Target, a protein tyrosine phosphatase from Paeniglutamicibacter: MIRILTVCTGNICRSPYAELFLQSELNRLSPRSFDIQSAGTHALAGHQMDDRASNKLRDIGISADGFSARQLTSDMASEVDLVLALTDAHRSQIVQLSPKLLKRTYTIREFAAVLVELMANSSVSFPSGNRPAAVLERWVTLLKIAPLNRHSARMKLSGSMDVVDPYRQNDAVYERMVDELLPSLRTIVEFELAHATQV

Starting antibody Fv, numbered sequentially along each chain: VH: QVQLKESGPGLVAPSQSLSITCTVSGFSLTNSQLHWVRQPPGKGLEWLGVIFSLGLPLYNSALMSRLSINRDNSKSQVFLKLNSLQTDDTAIYYCARANRYSFYAMEYWGQGTLVTVSA VL: DIQMTQSPASLSASVGETVTITCRASENIIHDLAWYQHKQGKSPQLLVYNANKLAEGVPSRFSGSGSGTQFSLKINSLQPEDFGSYYCQHGYIAHSTFGGGTKLEIK

Computed backbone of the complex, before any changes:
Amino acid sequence: MIRILTVCTGNICRSPYAELFLQSELNRLSPRSFDIQSAGTHALAGHQMDDRASNKLRDIGISADGFSARQLTSDMASEVDLVLALTDAHRSQIVQLSPKLLKRTYTIREFAAVLVELMANSSVSFPSGNRPAAVLERWVTLLKIAPLNRHSARMKLSGSMDVVDPYRQNDAVYERMVDELLPSLRTIVEFELAHATQV
Amino acid sequence: QVQLKESGPGLVAPSQSLSITCTVSGFSLTNSQLHWVRQPPGKGLEWLGVIFSLGLPLYNSALMSRLSINRDNSKSQVFLKLNSLQTDDTAIYYCARANRYSFYAMEYWGQGTLVTVSA
Amino acid sequence: DIQMTQSPASLSASVGETVTITCRASENIIHDLAWYQHKQGKSPQLLVYNANKLAEGVPSRFSGSGSGTQFSLKINSLQPEDFGSYYCQHGYIAHSTFGGGTKLEIK
Repeated sequence: MIRILTVCTGNICRSPYAELFLQSELNRLSPRSFDIQSAGTHALAGHQMDDRASNKLRDIGISADGFSARQLTSDMASEVDLVLALTDAHRSQIVQLSPKLLKRTYTIREFAAVLVELMANSSVSFPSGNRPAAVLERWVTLLKIAPLNRHSARMKLSGSMDVVDPYRQNDAVYERMVDELLPSLRTIVEFELAHATQV
Repeated sequence: QVQLKESGPGLVAPSQSLSITCTVSGFSLTNSQLHWVRQPPGKGLEWLGVIFSLGLPLYNSALMSRLSINRDNSKSQVFLKLNSLQTDDTAIYYCARANRYSFYAMEYWGQGTLVTVSA
Repeated sequence: DIQMTQSPASLSASVGETVTITCRASENIIHDLAWYQHKQGKSPQLLVYNANKLAEGVPSRFSGSGSGTQFSLKINSLQPEDFGSYYCQHGYIAHSTFGGGTKLEIK
């Protein structure tokens, strides 16, 4: 089981969007292989997902029912294979919480760029298919080599690696959140799609 | 603004290879899925394949032995190559970009380029 | 591979009428279906994605419905610019397939 934690501040807009999207799409491609969860650095613990952010998920057919915000702890971050932060400030806070997390903590936009670099420049072969053992080996291999591509990927990112916080903002900011977040989430899903379907 | 334009040879002889270039602007190939579709004269649309944002291609199973899709991110170009041409490969060839909500729903299309395969 | 059966193959209708075009998948495709309009001499235009989501800039008189294996495109109050060909399209994982098309002609 590959375990991923998405992290923003309140855990009601950005990180729940990322959690629920990745869980839905990755589970559809490779059943029983991914456990995607989220937490906040200063969470509105126990709150449901922000209604306007959850509406953006419903627009693409994903339910936020049953979601409950959680406060980030060092144990949560230490128990997962990958931590995906919504901003560089969040990534830095997570590493300060537990410096052992440095190599497995990225912003979502940074991690998508790492995938692009890795696939363009790596000779590493990933196992194909969607059997749990193949998925596990593929992602373990990916996560071992991903840190080697971090610097190059950051140099090629245009603009900010942050996703805007839409909380209490107008609808245009919620659309901007989706515009900044969804392409990177789709790149992550695409890595699995392309390898899961090659038999 | 998103734009795609196909550039192809126009006329090609049977048994030779077809090469078409799709030049894009207004978006990055590294966060998009770029599809190829053709329409033979008097027939419907036929999906040929896709190149994903990570550079991995997938192909129509009926054509995969003859078809390759590659790209050059620095030039904003995607390339279609079809080998061992036959006259029934005559078609208008399109490149298209998927929208952000589906890997396969093609929201933006090039103008298309006609390729005629004839002796 | 999943086969897409589109009906009718051709349809005649008058401006102001409401028409429905159907598409059947050979297997359950959940909601992975798109609809396109294709006019002679132009590129295809996406109308609907994910079975029932209207693409940007598409008039609200167009609507998609269905899930699983049965899907429909409905065009309310036909306008002169709506005549042309329509295609359904499935796409998921390593495969995409178009339906055979429906030619919508003015009566």

The site was a largely helical surface mixing charged target residues, including Arg28, Asp179, Arg186 and Glu190, with nonpolar ones such as Leu115, Met119, Phe191 and Leu193. All structures and binding outcomes here were computed, and none was measured.

## Trial 1: heavy-chain 54 and 102

Heavy-chain L54G with S102R scored far below the starting design. Leu54 had packed against target Leu115, Val116, Met119, Thr187, Glu190 and Phe191, while the Ser102 backbone hydrogen-bonded to target Arg186. The variant had no reliable pose. Lost packing or repulsion between arginines could each have been responsible.

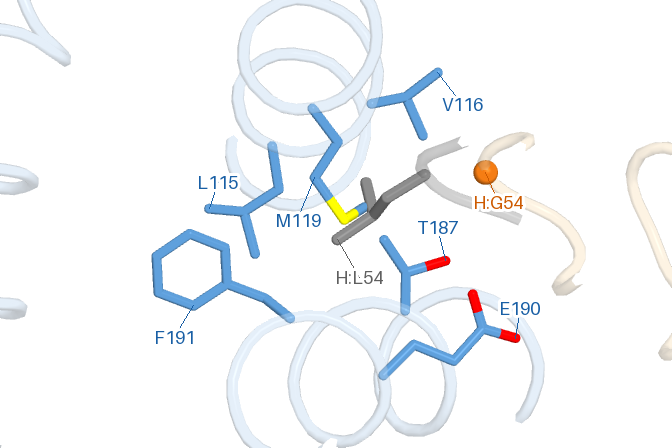
Heavy-chain L54G near target Leu115, Met119 and Phe191, with the old side chain gray, the new orange and the target blue. The close-ups each come from a single predicted structure, whose polar contacts are dashed; the discussion ignores those that don't recur across predictions.

## Trial 2: heavy-chain 52

Heavy-chain F52L outperformed the start in silico and became the running best. The smaller leucine still lay against target Glu190 but gave up Leu193. Light-chain Ala94 picked up target Leu193 and light-chain Ile93 reached target Leu29, although other contacts faded. The gain may have reflected a resettling of the loops.

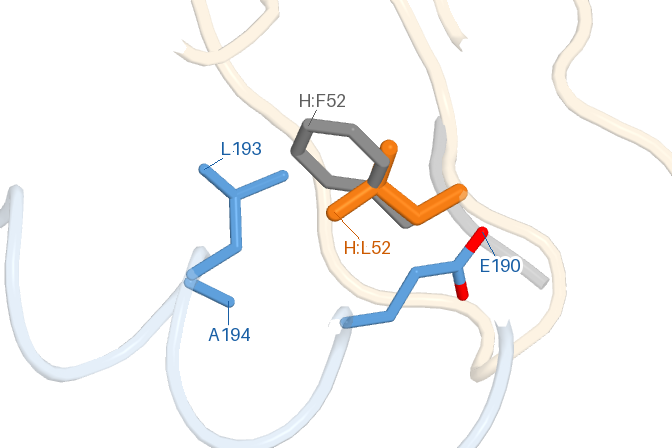
Heavy-chain F52L beside target Glu190, Leu193 and Ala194.

## Trial 3: heavy-chain 54

Heavy-chain L54Y was predicted to impair binding severely. Tyrosine touched target Met119, Glu190 and Ala194, but lost leucine's contacts with Leu115, Val116, Thr187 and Phe191 and its backbone hydrogen bond to Glu190. Neighboring heavy-chain residues lost contacts too, suggesting that the ring was too large for this nonpolar pocket.

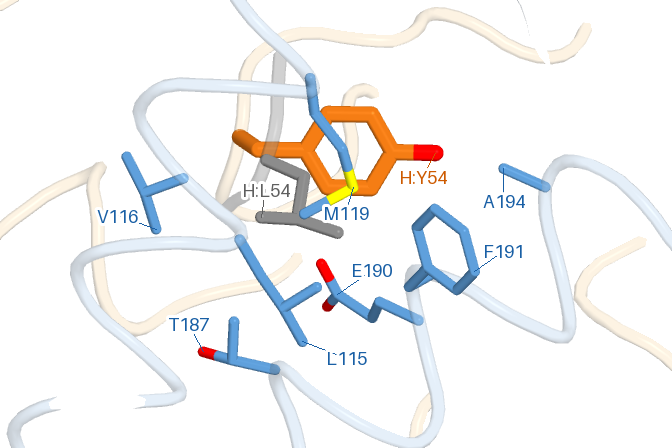
Heavy-chain L54Y among target Leu115, Met119, Glu190, Phe191 and Ala194.

## Trial 4: heavy-chain 58 and light-chain 30

Heavy-chain L58I with light-chain I30V scored level with the running best and was not kept. Leu58 had only grazed target Leu193 and Thr197, and Ile30 target Arg28. Neither replacement made a lasting contact, but there had apparently been little to lose.

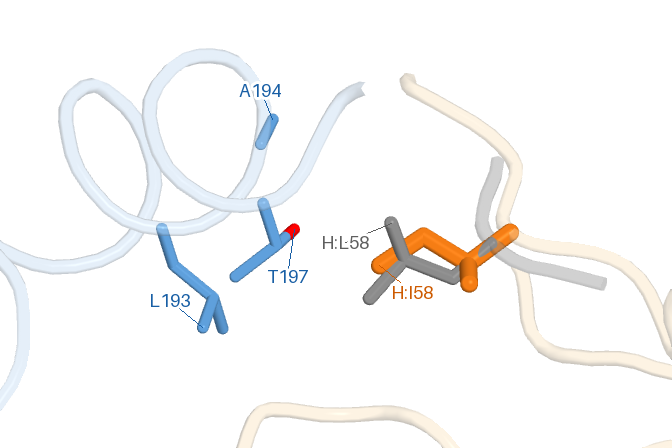
Heavy-chain L58I near target Leu193, Ala194 and Thr197.

## Trial 5: heavy-chain 52 and 58, light-chain 92

With heavy-chain L52Y and L58Y and light-chain Y92L, the design was far less likely to bind, by the model. Leu52 had rested on target Glu190, while the other two positions had made only glancing contacts. No dependable pose emerged, so the cause remained unclear.

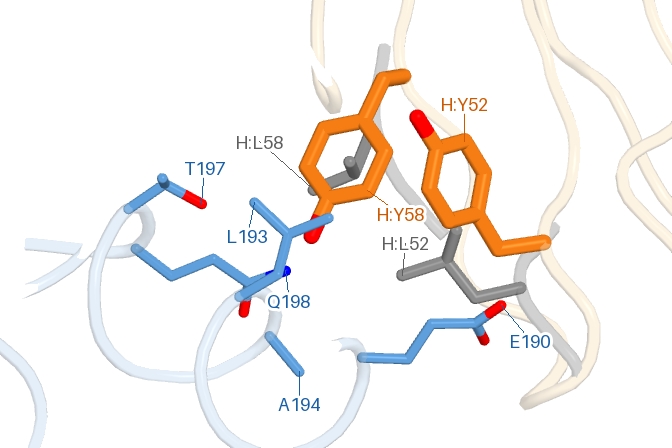
Heavy-chain L52Y and L58Y near target Glu190, Leu193 and Thr197.

## Trial 6: heavy-chain 103 and light-chain 32

Heavy-chain F103M with light-chain D32Y scored above the running best, and both were carried forward. Methionine only brushed target Arg186, Val189 and Glu190, where phenylalanine had packed. Tyr32 traded aspartate's salt bridge with target Arg28 for packing against that residue and hydrogen bonds to it and target Glu25. Heavy-chain Leu58 also settled onto target Leu193 and Ala194. Tyrosine's combination of ring and hydroxyl was a plausible source of the gain, though neither change was tested alone.

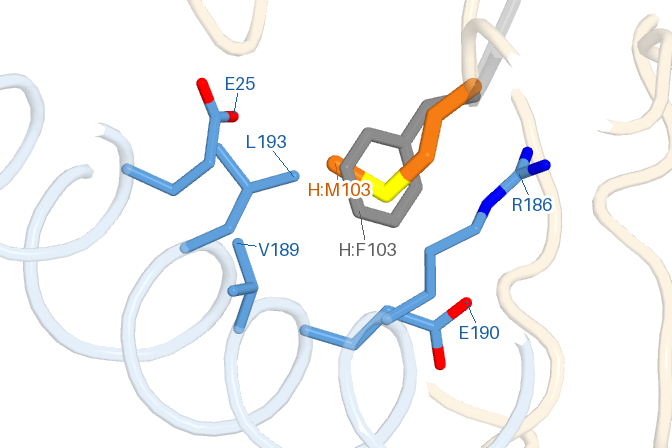
Heavy-chain F103M near target Arg186, Val189, Glu190 and Leu193.

## Trial 7: heavy-chain 54 and light-chain 93

Heavy-chain L54R with light-chain I93G badly underperformed the running best in silico. The model could not place the antibody with confidence. A charged arginine probably suited the pocket at target Leu115, Met119 and Phe191 poorly, though glycine also removed the side chain that had rested on target Thr197.

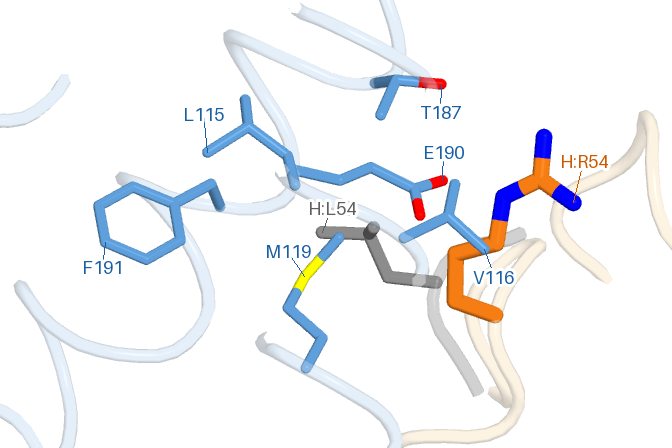
Heavy-chain L54R near target Leu115, Met119 and Phe191.

## Trial 8: light-chain 93

Light-chain I93F left predicted binding about the same and was dropped. Phenylalanine kept isoleucine's contact with target Thr197 and added Leu29 and Ala196, while heavy-chain Leu58 slipped off target Ala194. This position evidently had room for a ring without benefiting from one.

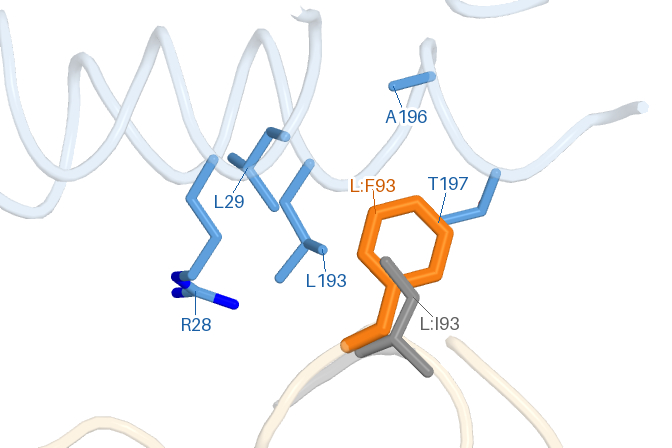
Light-chain I93F beside target Leu29, Ala196 and Thr197.

## Trial 9: heavy-chain 98, 101 and 103

Heavy-chain A98E, Y101D and M103F together were predicted to improve binding and formed the new running best. Glu98 made a salt bridge with target Arg186, where alanine had made no stable contact. Asp101 touched target Ile60, as tyrosine had. The restored Phe103 packed against target Phe21, Glu25, Arg186 and Val189. Both the charge pair and the firmer packing may have helped, but their shares could not be separated.

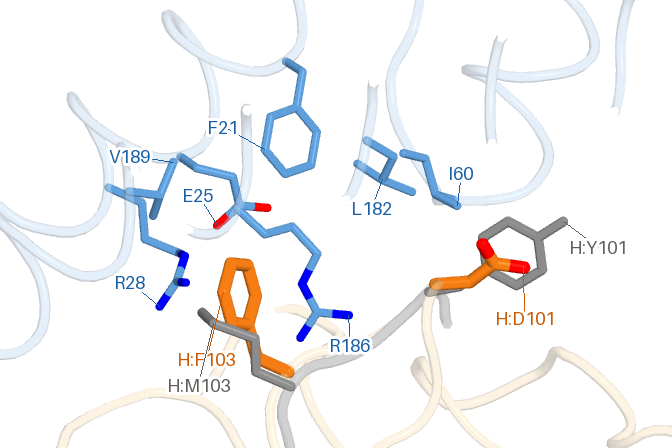
Heavy-chain M103F and Y101D near target Phe21, Glu25, Ile60, Arg186 and Val189.

## Trial 10: heavy-chain 101 and light-chain 93

Heavy-chain D101F with light-chain I93S performed much like the running best in silico and was set aside. Phe101 added target Leu182 to the Ile60 contact, but heavy-chain Arg100 lost its hold on target Glu175 and Val178, perhaps offsetting that. Ser93, like isoleucine in this background, hardly met the target.

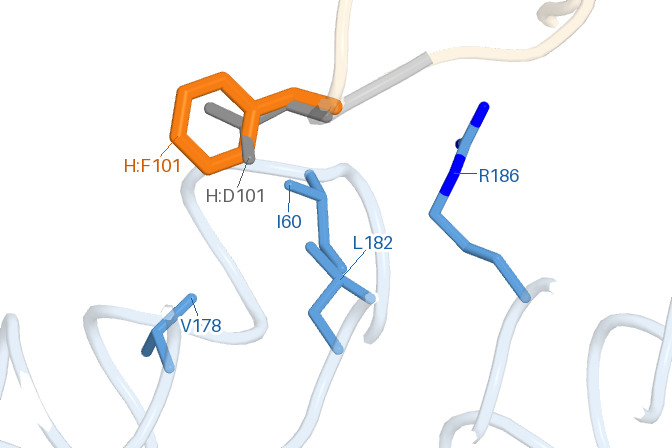
Heavy-chain D101F near target Ile60, Val178 and Leu182.

## Trial 11: heavy-chain 54 and light-chain 92

Heavy-chain L54S with light-chain Y92H scored far below the running best. Serine added a side-chain hydrogen bond to target Glu190, but of leucine's packing partners only target Met119 remained. His92 still lay against target Arg28, exchanging a backbone hydrogen bond there for a bond to target Glu25. The emptied pocket was the likelier cause, consistent with the earlier losses at heavy-chain 54.

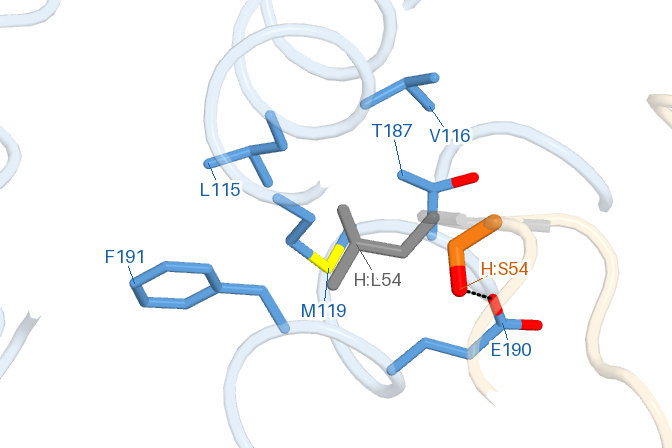
Heavy-chain L54S near target Leu115, Met119, Glu190 and Phe191.

## Trial 12: heavy-chain 33 and 101

Heavy-chain Q33R with D101S made binding less likely, by the model. Arg33 replaced glutamine's hydrogen bond to target Glu190 with a salt bridge, but brought a positive charge close to target Arg186. Ser101 kept only a faint contact with target Ile60. Repulsion from Arg186 may have outweighed the new charge pair.

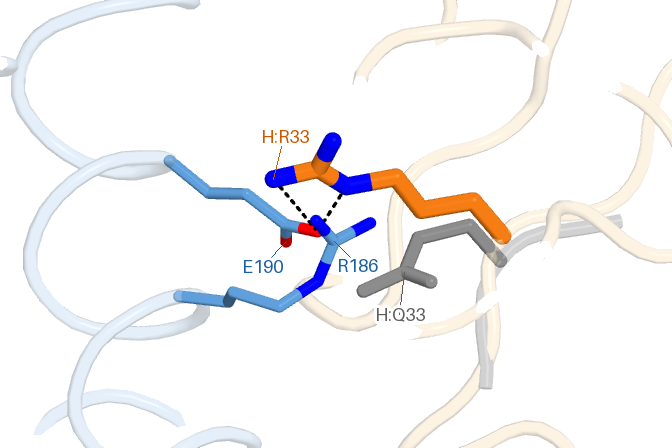
Heavy-chain Q33R beside target Arg186 and Glu190.

## Trial 13: heavy-chain 33, 100 and 101

Heavy-chain Q33G, R100E and D101Y underperformed the running best in silico. Gly33 lost the hydrogen bond to target Glu190. Glu100 gave up arginine's salt bridges with target Glu175 and Asp179, along with contacts to target Val178 and Arg186, while Tyr101 stayed on target Ile60. Reversing a charge that faced an acidic patch probably contributed.

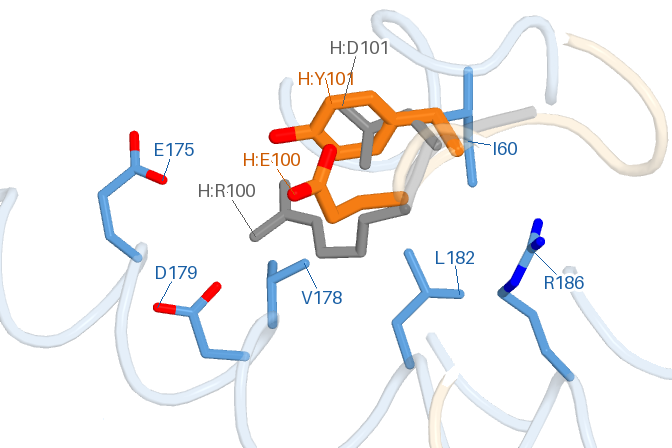
Heavy-chain R100E and D101Y near target Ile60, Glu175, Asp179 and Arg186.

## Trial 14: heavy-chain 58

Heavy-chain L58Y scored on a par with the running best and was not adopted. Tyrosine kept leucine's packing on target Leu193 and added hydrogen bonds to target Thr197 and the backbone of Leu193 and Ala194. Losses elsewhere, including light-chain Ala94 leaving target Thr197, may have cancelled any benefit.

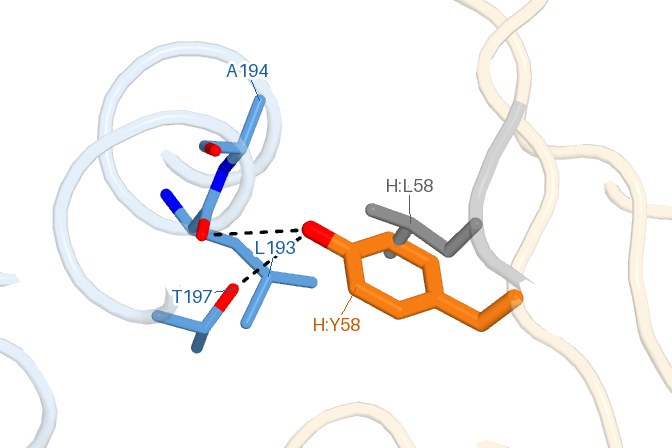
Heavy-chain L58Y beside target Leu193, Ala194 and Thr197.

## Trial 15: heavy-chain 56 and light-chain 32

Heavy-chain L56G with light-chain Y32V was predicted to impair binding greatly. Gly56 lost leucine's packing on target Met119, and Val32 lost tyrosine's packing and hydrogen bonds with target Glu25 and Arg28. Both replacements were probably too short to reach, and either could have driven the drop.

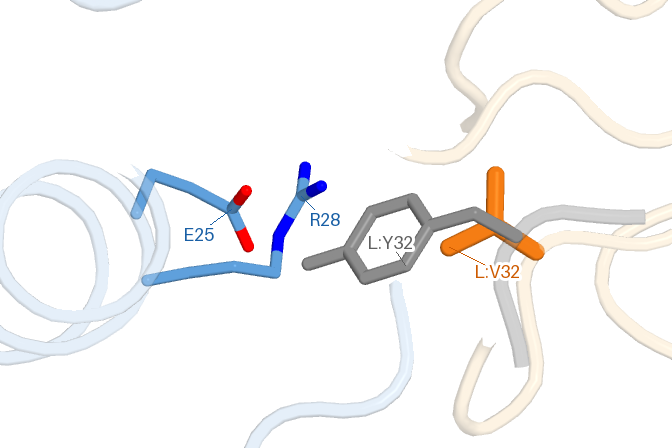
Light-chain Y32V near target Glu25 and Arg28.

## The final design and what the target favored

The best design overall came from trial 9. It carried heavy-chain F52L, A98E and Y101D and light-chain D32Y, and scored far above the start with a confidently modelled interface.

Final sequences: VH: QVQLKESGPGLVAPSQSLSITCTVSGFSLTNSQLHWVRQPPGKGLEWLGVILSLGLPLYNSALMSRLSINRDNSKSQVFLKLNSLQTDDTAIYYCARENRDSFYAMEYWGQGTLVTVSA VL: DIQMTQSPASLSASVGETVTITCRASENIIHYLAWYQHKQGKSPQLLVYNANKLAEGVPSRFSGSGSGTQFSLKINSLQPEDFGSYYCQHGYIAHSTFGGGTKLEIK

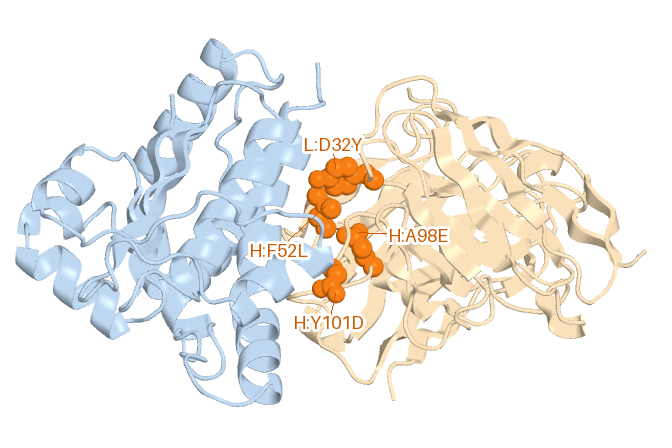
The final complex, with the target pale blue, the binder pale orange and side chains that differ from the start as orange spheres.

The predictions favored leucine at heavy-chain 54, filling the pocket at target Leu115, Met119 and Phe191. Every design with a smaller, aromatic or charged residue there fell sharply, although only tyrosine was tested alone. Nearby, leucine outscored phenylalanine at heavy-chain 52, and heavy-chain Leu56 covered target Met119.

Around the target's charges, the favored design placed heavy-chain Glu98 against Arg186, heavy-chain Arg100 against Glu175 and Asp179, and the neutral heavy-chain Gln33 and Ser53 against Glu190. It used rings at heavy-chain Phe103, over target Phe21 and Val189, and at light-chain Tyr32, bridging target Glu25 and Arg28. Much of this evidence came from combined changes.

Heavy-chain 58 and 101 and light-chain 93 tolerated variety, and extra contacts there brought no clear gain. The predictions argued against disturbing the leucine pocket, putting positive charge beside target Arg186 or negative charge beside target Asp179, and shortening the side chains that reached target Met119 and Arg28.